Scientist: Which surface does this nanobody cover on its target, a YbjN domain-containing protein from Alphaproteobacteria?

The target sequence is: MTVLNLSSDVSSDLPIDIVEQFVTGQGWHFRRVEDDEMAAEFRGKWCDYSLHFCWSQELSAFHFTCAFDIKIPVHKESEVSALLSLVNDRLWLGHFLIWQDEGIPMYRYSMPLRGSGISYEQIEDLMQTALAECEKYYPTFQYVVWGDKKPKDAVEAAISDPIGEA

The starting binder is: EVQLVESGGGLVQPGGSLRLSCAASGSISGMFWWAWYRQAPGKGRELVAGINLFERTYYADSVKGRFTISRDNAKNTLYLQMNSLRPEDTAVYYCAFPRLSREDIRFKRYWGQGTLVTVSS

Predicted structure:
């Protein structure tokens, strides 16, 4: 005898509610600062990355950033800009930029959600992808900012090492 | 709407200390990174120190080891303890934070009115 599955319609959760489920499951330190905004930390190989999540009702868009603990001196901005071009060319999802107000490199991803919601699996895939890219390319920012490497050499060094420094 | 009010500036001799405060009124959601900036006469505004909600800190090289940033989230107050002050620390000090605008998903920096610090003999 087959039991019929009765499912209720699942009302769309706010995207930040789903993010909270994910970061809670990971055991990450986080603070829900509003219904539509959350801050978290990811302890990575190179630093404690600062994560920021936002839902914009006005744009129907989800927004994510991952900021590094590197401060780019003004005289290095041109070289870091060249680095960004090389690194971003290799990304499947999101992009790195300089957070101009703070002079900090960060990863950014935005997704419009009109006509749909966002699933837990989409958040999971985004976070796994974004953090892997941050871990892979964080050393290139160190090499350029602290090590005076040319951007091309910095990328080559990061690519030749399995996830990190030599 | 958030308003920022700095206090604690003044005149001090070289080697002296001051403690700056920045009181915020309103929502703290945009204060994930809260920072002190300064502007010396005839110069652009520069970042001095920053602190996030988890108390991770950043310092400019020129002040590292002499200045300490801290925050009290319960009081919505940001502090800058300035020790071993030098004449080149003379500036108007501003507190600021980036706030994400939901309308266009861009970080915009919001400023206090500033407090003057003068270091001279």
């Amino acid at each position: 005898m087959t039991v019929l599955n009765l499912s209720s319609d699942v009302s769309s959760d706010l995207p930040i509610d789903i993010v909270e489920q994910f970061v809670t499951g990971q055991g990450w330190h986080f603070r829900r600062v509003e219904d539509d905004e959350m801050a978290a930390e990811f302890r990575g190989k190179w630093c404690d990355y600062s994560l920021h999540f936002c839902w914009s009702q006005e744009l129907s868009a989800f927004h994510f950033t991952c900021a590094f603990d590197i401060k780019i001196p003004v005289h290095k901005e041109s070289e870091v800009s060249a680095l960004l071009s090389l690194v971003n060319d290799r990304l499947w999802l999101g992009h790195f930029l300089i957070w101009q107000d703070e002079g900090i490199p960060m990863y950014r991803y935005s997704m419009p959600l009109r006509g749909s919601g966002i699933s837990y699996e989409q958040i999971e895939d985004l976070m796994q992808t974004a953090l892997a890219e941050c871990e892979k390319y964080y050393p290139t920012f160190q090499y350029v900012v602290w090590g005076d490497k040319k951007p091309k050499d910095a990328v080559e060094a990061a690519i030749s090492d399995p996830i990190g420094e030599a | 709407e958030v308003q920022l009010v700095e206090s604690g500036g003044g005149l001090v001799q070289p080697g002296g200390s001051l403690r700056l405060s920045c009181a915020a009124s309103g929502s703290i959601s945009g204060m994930f990174w809260w920072a002190w900036y300064r502007q010396a006469p005839g110069k652009g505004r520069e970042l001095v120190a920053g602190i996030n909600l988890f108390e991770r800190t950043y310092y400019a090289d020129s002040v590292k080891g002499r200045f300490t940033i801290s925050r009290d989230n319960a009081k919505n107050t940001l502090y800058l303890q300035m020790n071993s002050l030098r004449p080149e620390d003379t500036a108007v000090y501003y507190c600021a934070f980036p706030r994400l605008s939901r309308e266009d998903i861009r970080f915009k920096r919001y400023w206090g009115q500033g407090t003057l610090v003068t270091v001279s003999s």

Colleague: Mostly strands, with adjoining loops and a little helix. All structures and binding effects here are inferred by computation, not observed. Numbering is sequential along each chain, without an antibody scheme.

Scientist: In the binder's CDR3, R102 forms salt bridges with target D36 and E37, and R109 with D101. What do R102K and R109Q do?

Colleague: They bring a large predicted loss. No reliable pose emerges, so contacts cannot explain it.

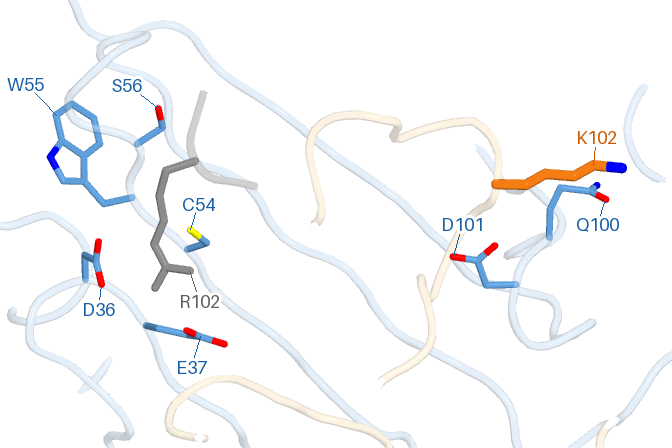
R102K overlaid on the earlier pose near target D36 and E37, with the old side chain gray, the new orange and target residues blue. These views use one predicted model apiece and draw its polar contacts as dashes; the text goes by what most predictions agree on, which may be fewer bonds.

Scientist: In CDR2, F54 covers target H29 to R31 and A39 to E41, while R56 pairs with E41 and D48. What about F54I and R56S, plus R102N?

Colleague: The predicted loss is large, and the pose uncertain. Removing two positive charges facing acidic patches may contribute.

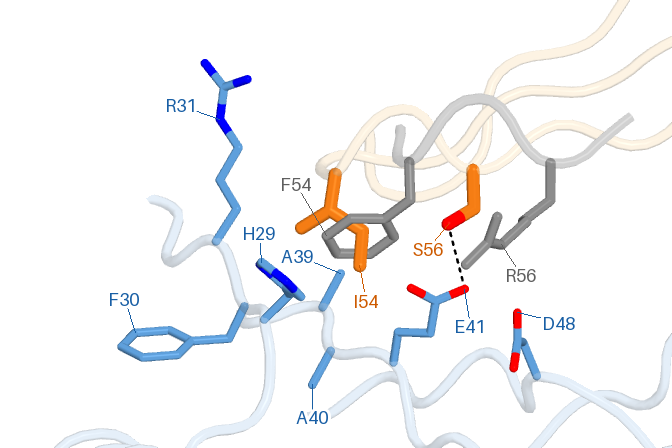
F54I and R56S near target H29, E41 and D48.

Scientist: Binder F32 touches target A39 and S50, and L53's backbone hydrogen-bonds to R31. And F32W, L53G and R109N?

Colleague: A predicted loss. The variant has no dependable placement, leaving the cause open.

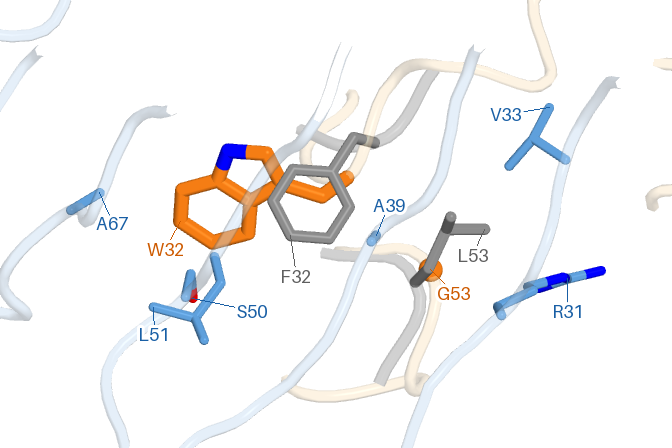
F32W and L53G near target R31, A39 and S50.

Scientist: Binder I105 rests against target S56, L59 and H63. Suppose I105L accompanies R102K?

Colleague: That gives a predicted gain and becomes the incumbent, the design carried forward. K102 reaches target E34 as well as D36 and E37, and L105 adds a backbone hydrogen bond to R108. These may outweigh binder Y37's lost bond to D101.

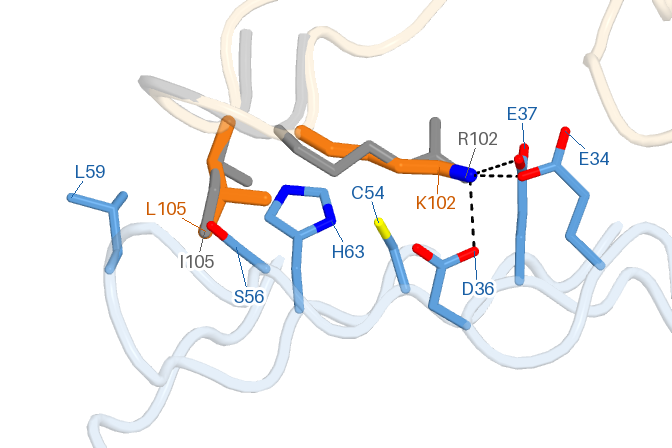
R102K and I105L near target E34, D36, E37 and L59.

Scientist: Binder L53 now touches target R31, E103 lies against E58, and R109 pairs with D101 and E102. How do L53I, E103A and R109Q fare?

Colleague: A large loss is predicted, with no trustworthy pose to explain it.

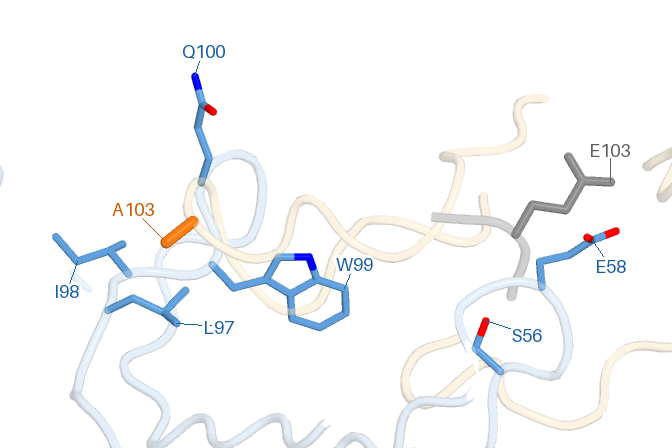
E103A overlaid on the earlier pose near target S56 and E58.

Scientist: What about L53I with F54L, where the phenylalanine covers target H29, F30 and A39 to E41?

Colleague: Predicted binding is essentially unchanged, so the incumbent stays. I53 still touches R31, and L54 keeps all those partners except F30, suggesting the ring is dispensable.

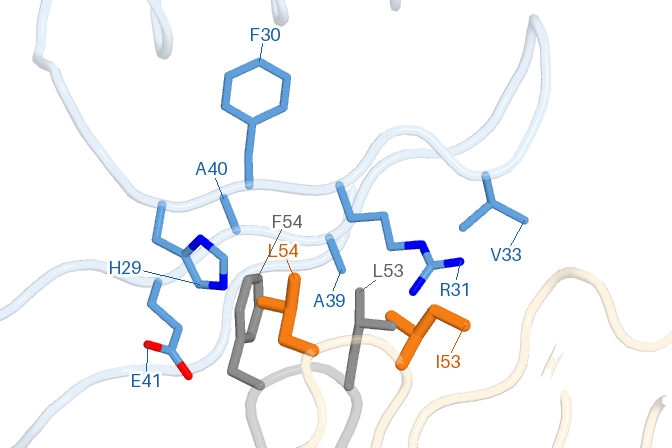
F54L and L53I near target H29, R31 and E41.

Scientist: Binder K102 bridges target E34, D36 and E37. What follows from K102G, with L53Y and R109K?

Colleague: A large predicted loss. Y53 hydrogen-bonds to target R31 and K109 retains both salt bridges, but G102 keeps only a backbone bond to S56. Leaving the acidic cluster without its lysine is the likeliest cause.

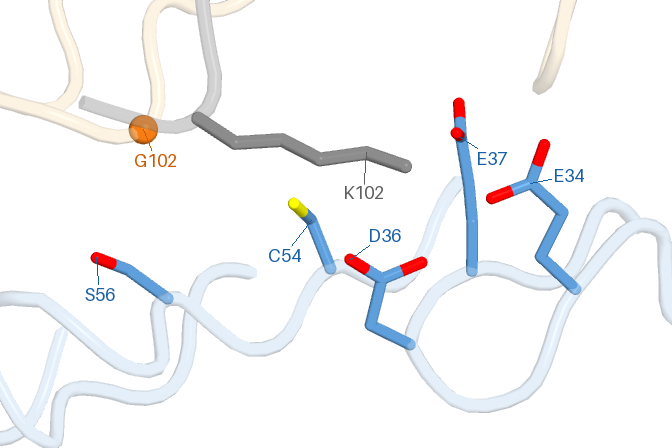
K102G near target E34, D36 and E37.

Scientist: Binder P98 leans on target W99, and E103 sits by the like-charged E58. And P98G with E103W?

Colleague: Predicted binding falls steeply, and the pose is unresolved. Glycine might loosen the loop, or tryptophan might crowd it.

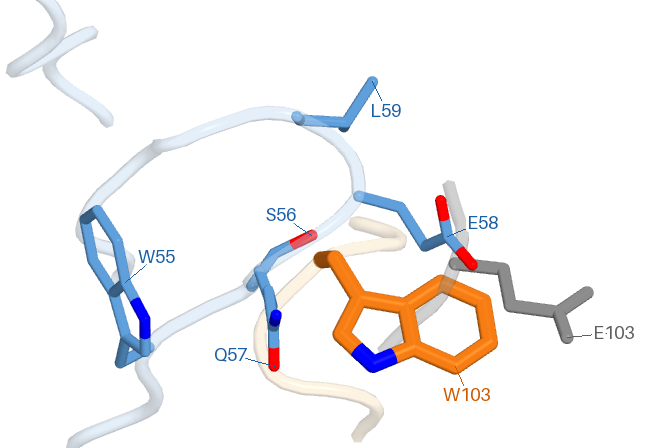
E103W overlaid on the earlier pose near target E58 and L59.

Scientist: Binder F32 now touches target H52 and W99, and L100 covers H52, C54 and H63. What of F32L, L53I, L100F and R109Q?

Colleague: A predicted gain makes this the incumbent. L32 keeps target H52, I53's backbone bonds to R31, and Q109 touches W99 and D101 and hydrogen-bonds to E102. F100 retains leucine's partners, perhaps filling that patch better. L53I and R109Q also appear in losing variants, so context seems to matter.

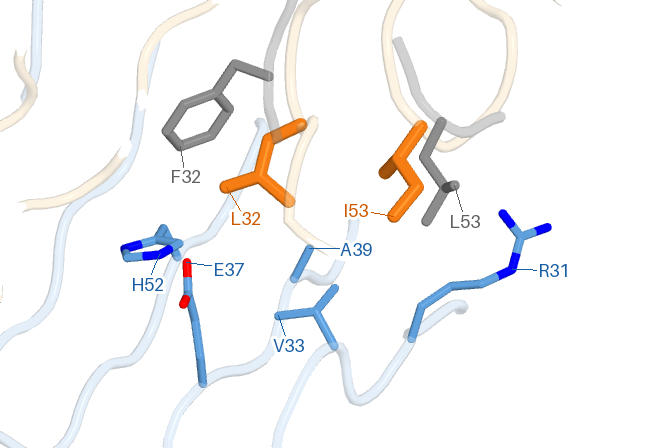
F32L and L53I near target R31 and H52, with the old binder overlaid on the new pose.

Scientist: In CDR1, G30 grazes target V33, and W33 grazes K71 and E102. What do G30T and W33F do?

Colleague: They yield a predicted gain, and both are kept. T30 meets target H52, F33 has no stable partner, and binder M31 settles against S50, L51 and H52. The benefit may come from reseating the loop.

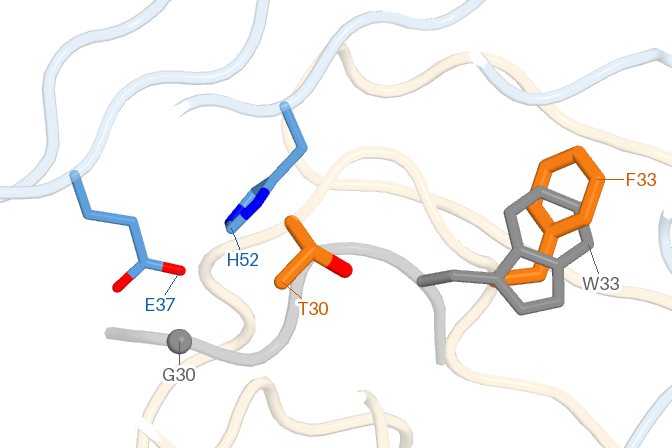
G30T and W33F near target E37 and H52, with the old binder overlaid on the new pose.

Scientist: Binder R106 has no lasting contact, and K108 only brushes target W99 and D101. How about R106E and K108V?

Colleague: The result is a large predicted loss, without a reliable pose. The old contacts don't explain it, though a more negative loop may suit this acidic surface poorly.

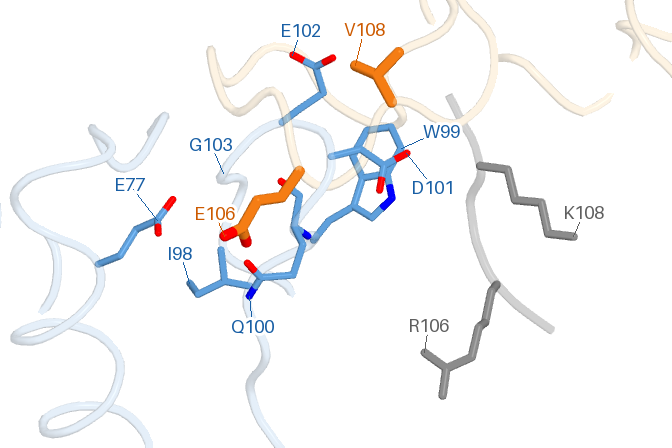
K108V and R106E overlaid on the earlier pose near target W99, D101 and E102.

Scientist: With binder M31 on target S50 to H52, and P98 now skimming W99, what comes of M31A and P98F?

Colleague: A predicted loss. Neither new residue holds a contact, and binder L105 loses a backbone bond to target H63. Lost packing may contribute, but neither mutation is isolated.

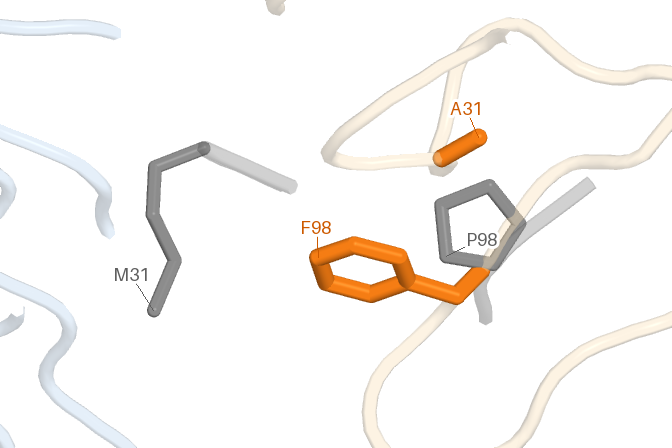
M31A and P98F, with the old binder overlaid on the new pose.

Scientist: Binder L32 now rests on target W99 and M106, and F54 spans the patch around H29 and A40. And L32G with F54N?

Colleague: This variant shows a large predicted loss. Both new residues make only glancing contact, and binder R56 loses its bridge to target E41. Stripping away hydrophobic packing probably explains it.

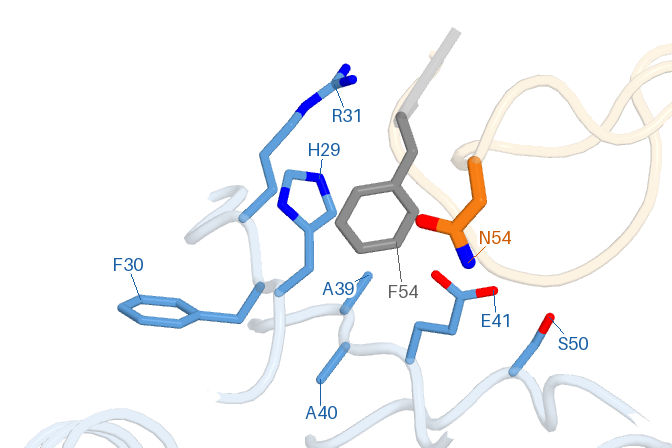
F54N near target H29, F30, A40 and E41.

Scientist: Binder S29 touches target V33, and F100 covers H52, C54 and H63. What if S29H joins the reversion F100L?

Colleague: A loss is predicted. H29 hardly reaches target V33 and E34, L100 keeps the same partners, and binder M31 leaves S50 and L51. Either a shifted CDR1 or the missing ring could be responsible.

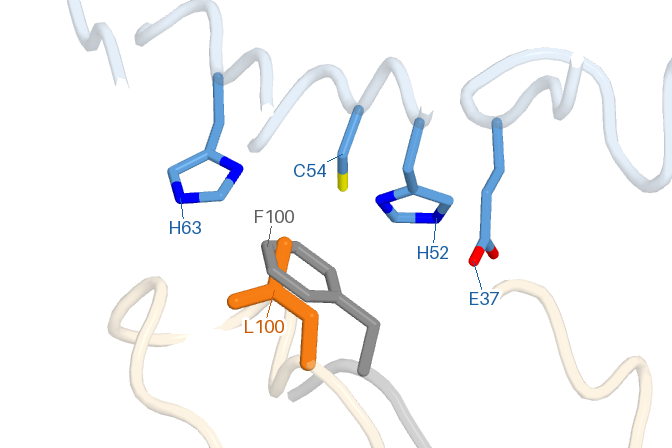
F100L near target H52, C54 and H63.

Scientist: Binder F54 still covers its patch, P98 skims target W99, and E103 neighbours E58. What about F54L, P98V and E103A?

Colleague: Together they give a predicted gain and are carried forward. L54 keeps most partners, V98 packs against target W99, and A103 removes a like-charge pairing, although binder M31 loses its packing. Since F54L appears in a neutral variant earlier, the other two mutations plausibly matter more.

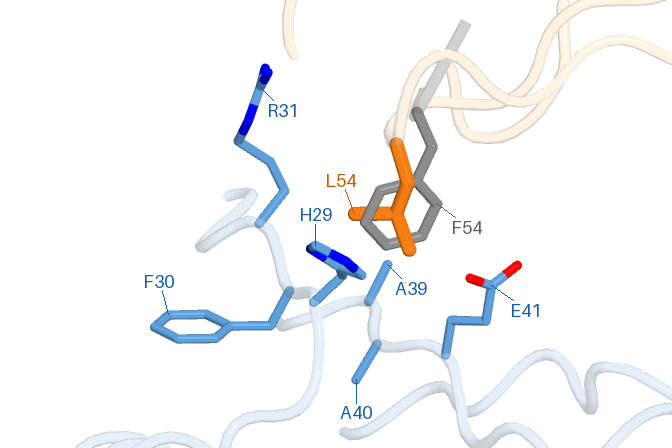
F54L near target H29, F30, R31 and E41.

Scientist: Binder T30 now touches target V33 and E34; L105 contacts L59, H63 and R108; F107 spans H52, T65, W99 and M106. How do T30S, L105I and F107W fare?

Colleague: They cause a large predicted loss. S30 makes only faint contact, I105 lacks the backbone bond to target R108, and W107 loses H52 and T65. Shape seems to matter even among similar side chains.

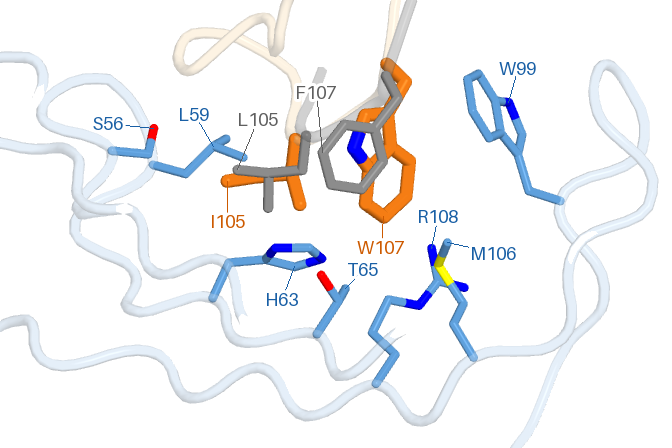
F107W and L105I near target H63, T65, W99 and R108.

Scientist: Binder I53 touches target R31 and V33, L54 the H29 patch, and F100 the H52 patch. And I53D, L54N and F100T?

Colleague: The predicted loss is large, with no settled pose. Polar replacements probably cannot supply the packing of these three hydrophobic side chains.

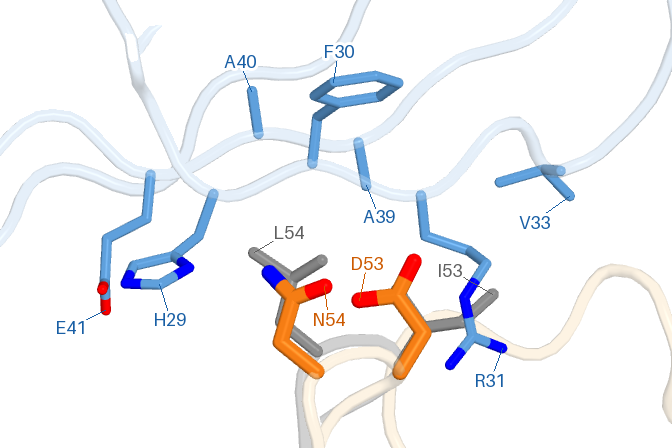
L54N and I53D overlaid on the earlier pose near target H29, R31 and V33.

Scientist: Which design is best overall?

Colleague: The incumbent carrying G30T, F32L, W33F, L53I, F54L, P98V, L100F, R102K, E103A, I105L and R109Q. It shows a large predicted gain over the start, with a confidently modelled interface.

Its sequence is: EVQLVESGGGLVQPGGSLRLSCAASGSISTMLFWAWYRQAPGKGRELVAGINILERTYYADSVKGRFTISRDNAKNTLYLQMNSLRPEDTAVYYCAFVRFSKADLRFKQYWGQGTLVTVSS

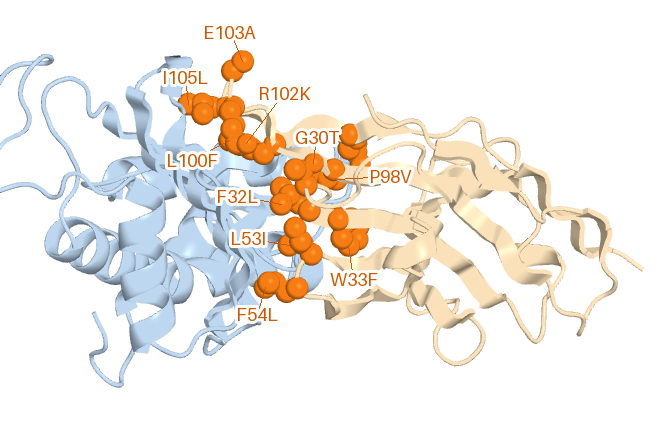
The final complex, with the target pale blue, the binder pale orange and changed side chains as orange spheres.

Scientist: So what does this target want from a binder?

Colleague: The predictions favor hydrophobic packing across the strands. In CDR3, F100 covers target H52, C54 and H63, L105 meets L59 and H63, and V98 and F107 share W99. In CDR2, I53 lies on target R31 and V33, while position 54 accepts leucine or phenylalanine.

They also favor positive charges at the acidic patches: binder K102 against E34, D36 and E37, and R56 against E41 and D48. A small neutral residue at 103 appears to suit target E58, and glutamine at 109 can hydrogen-bond to E102.

Avoid polar replacements at binder 54 and 100, removing the charge at 102, and making positions 106 and 108 more negative. Be wary of extra bulk at 98, 103 and 107. Every variant combines mutations, so these preferences for single positions remain inferences.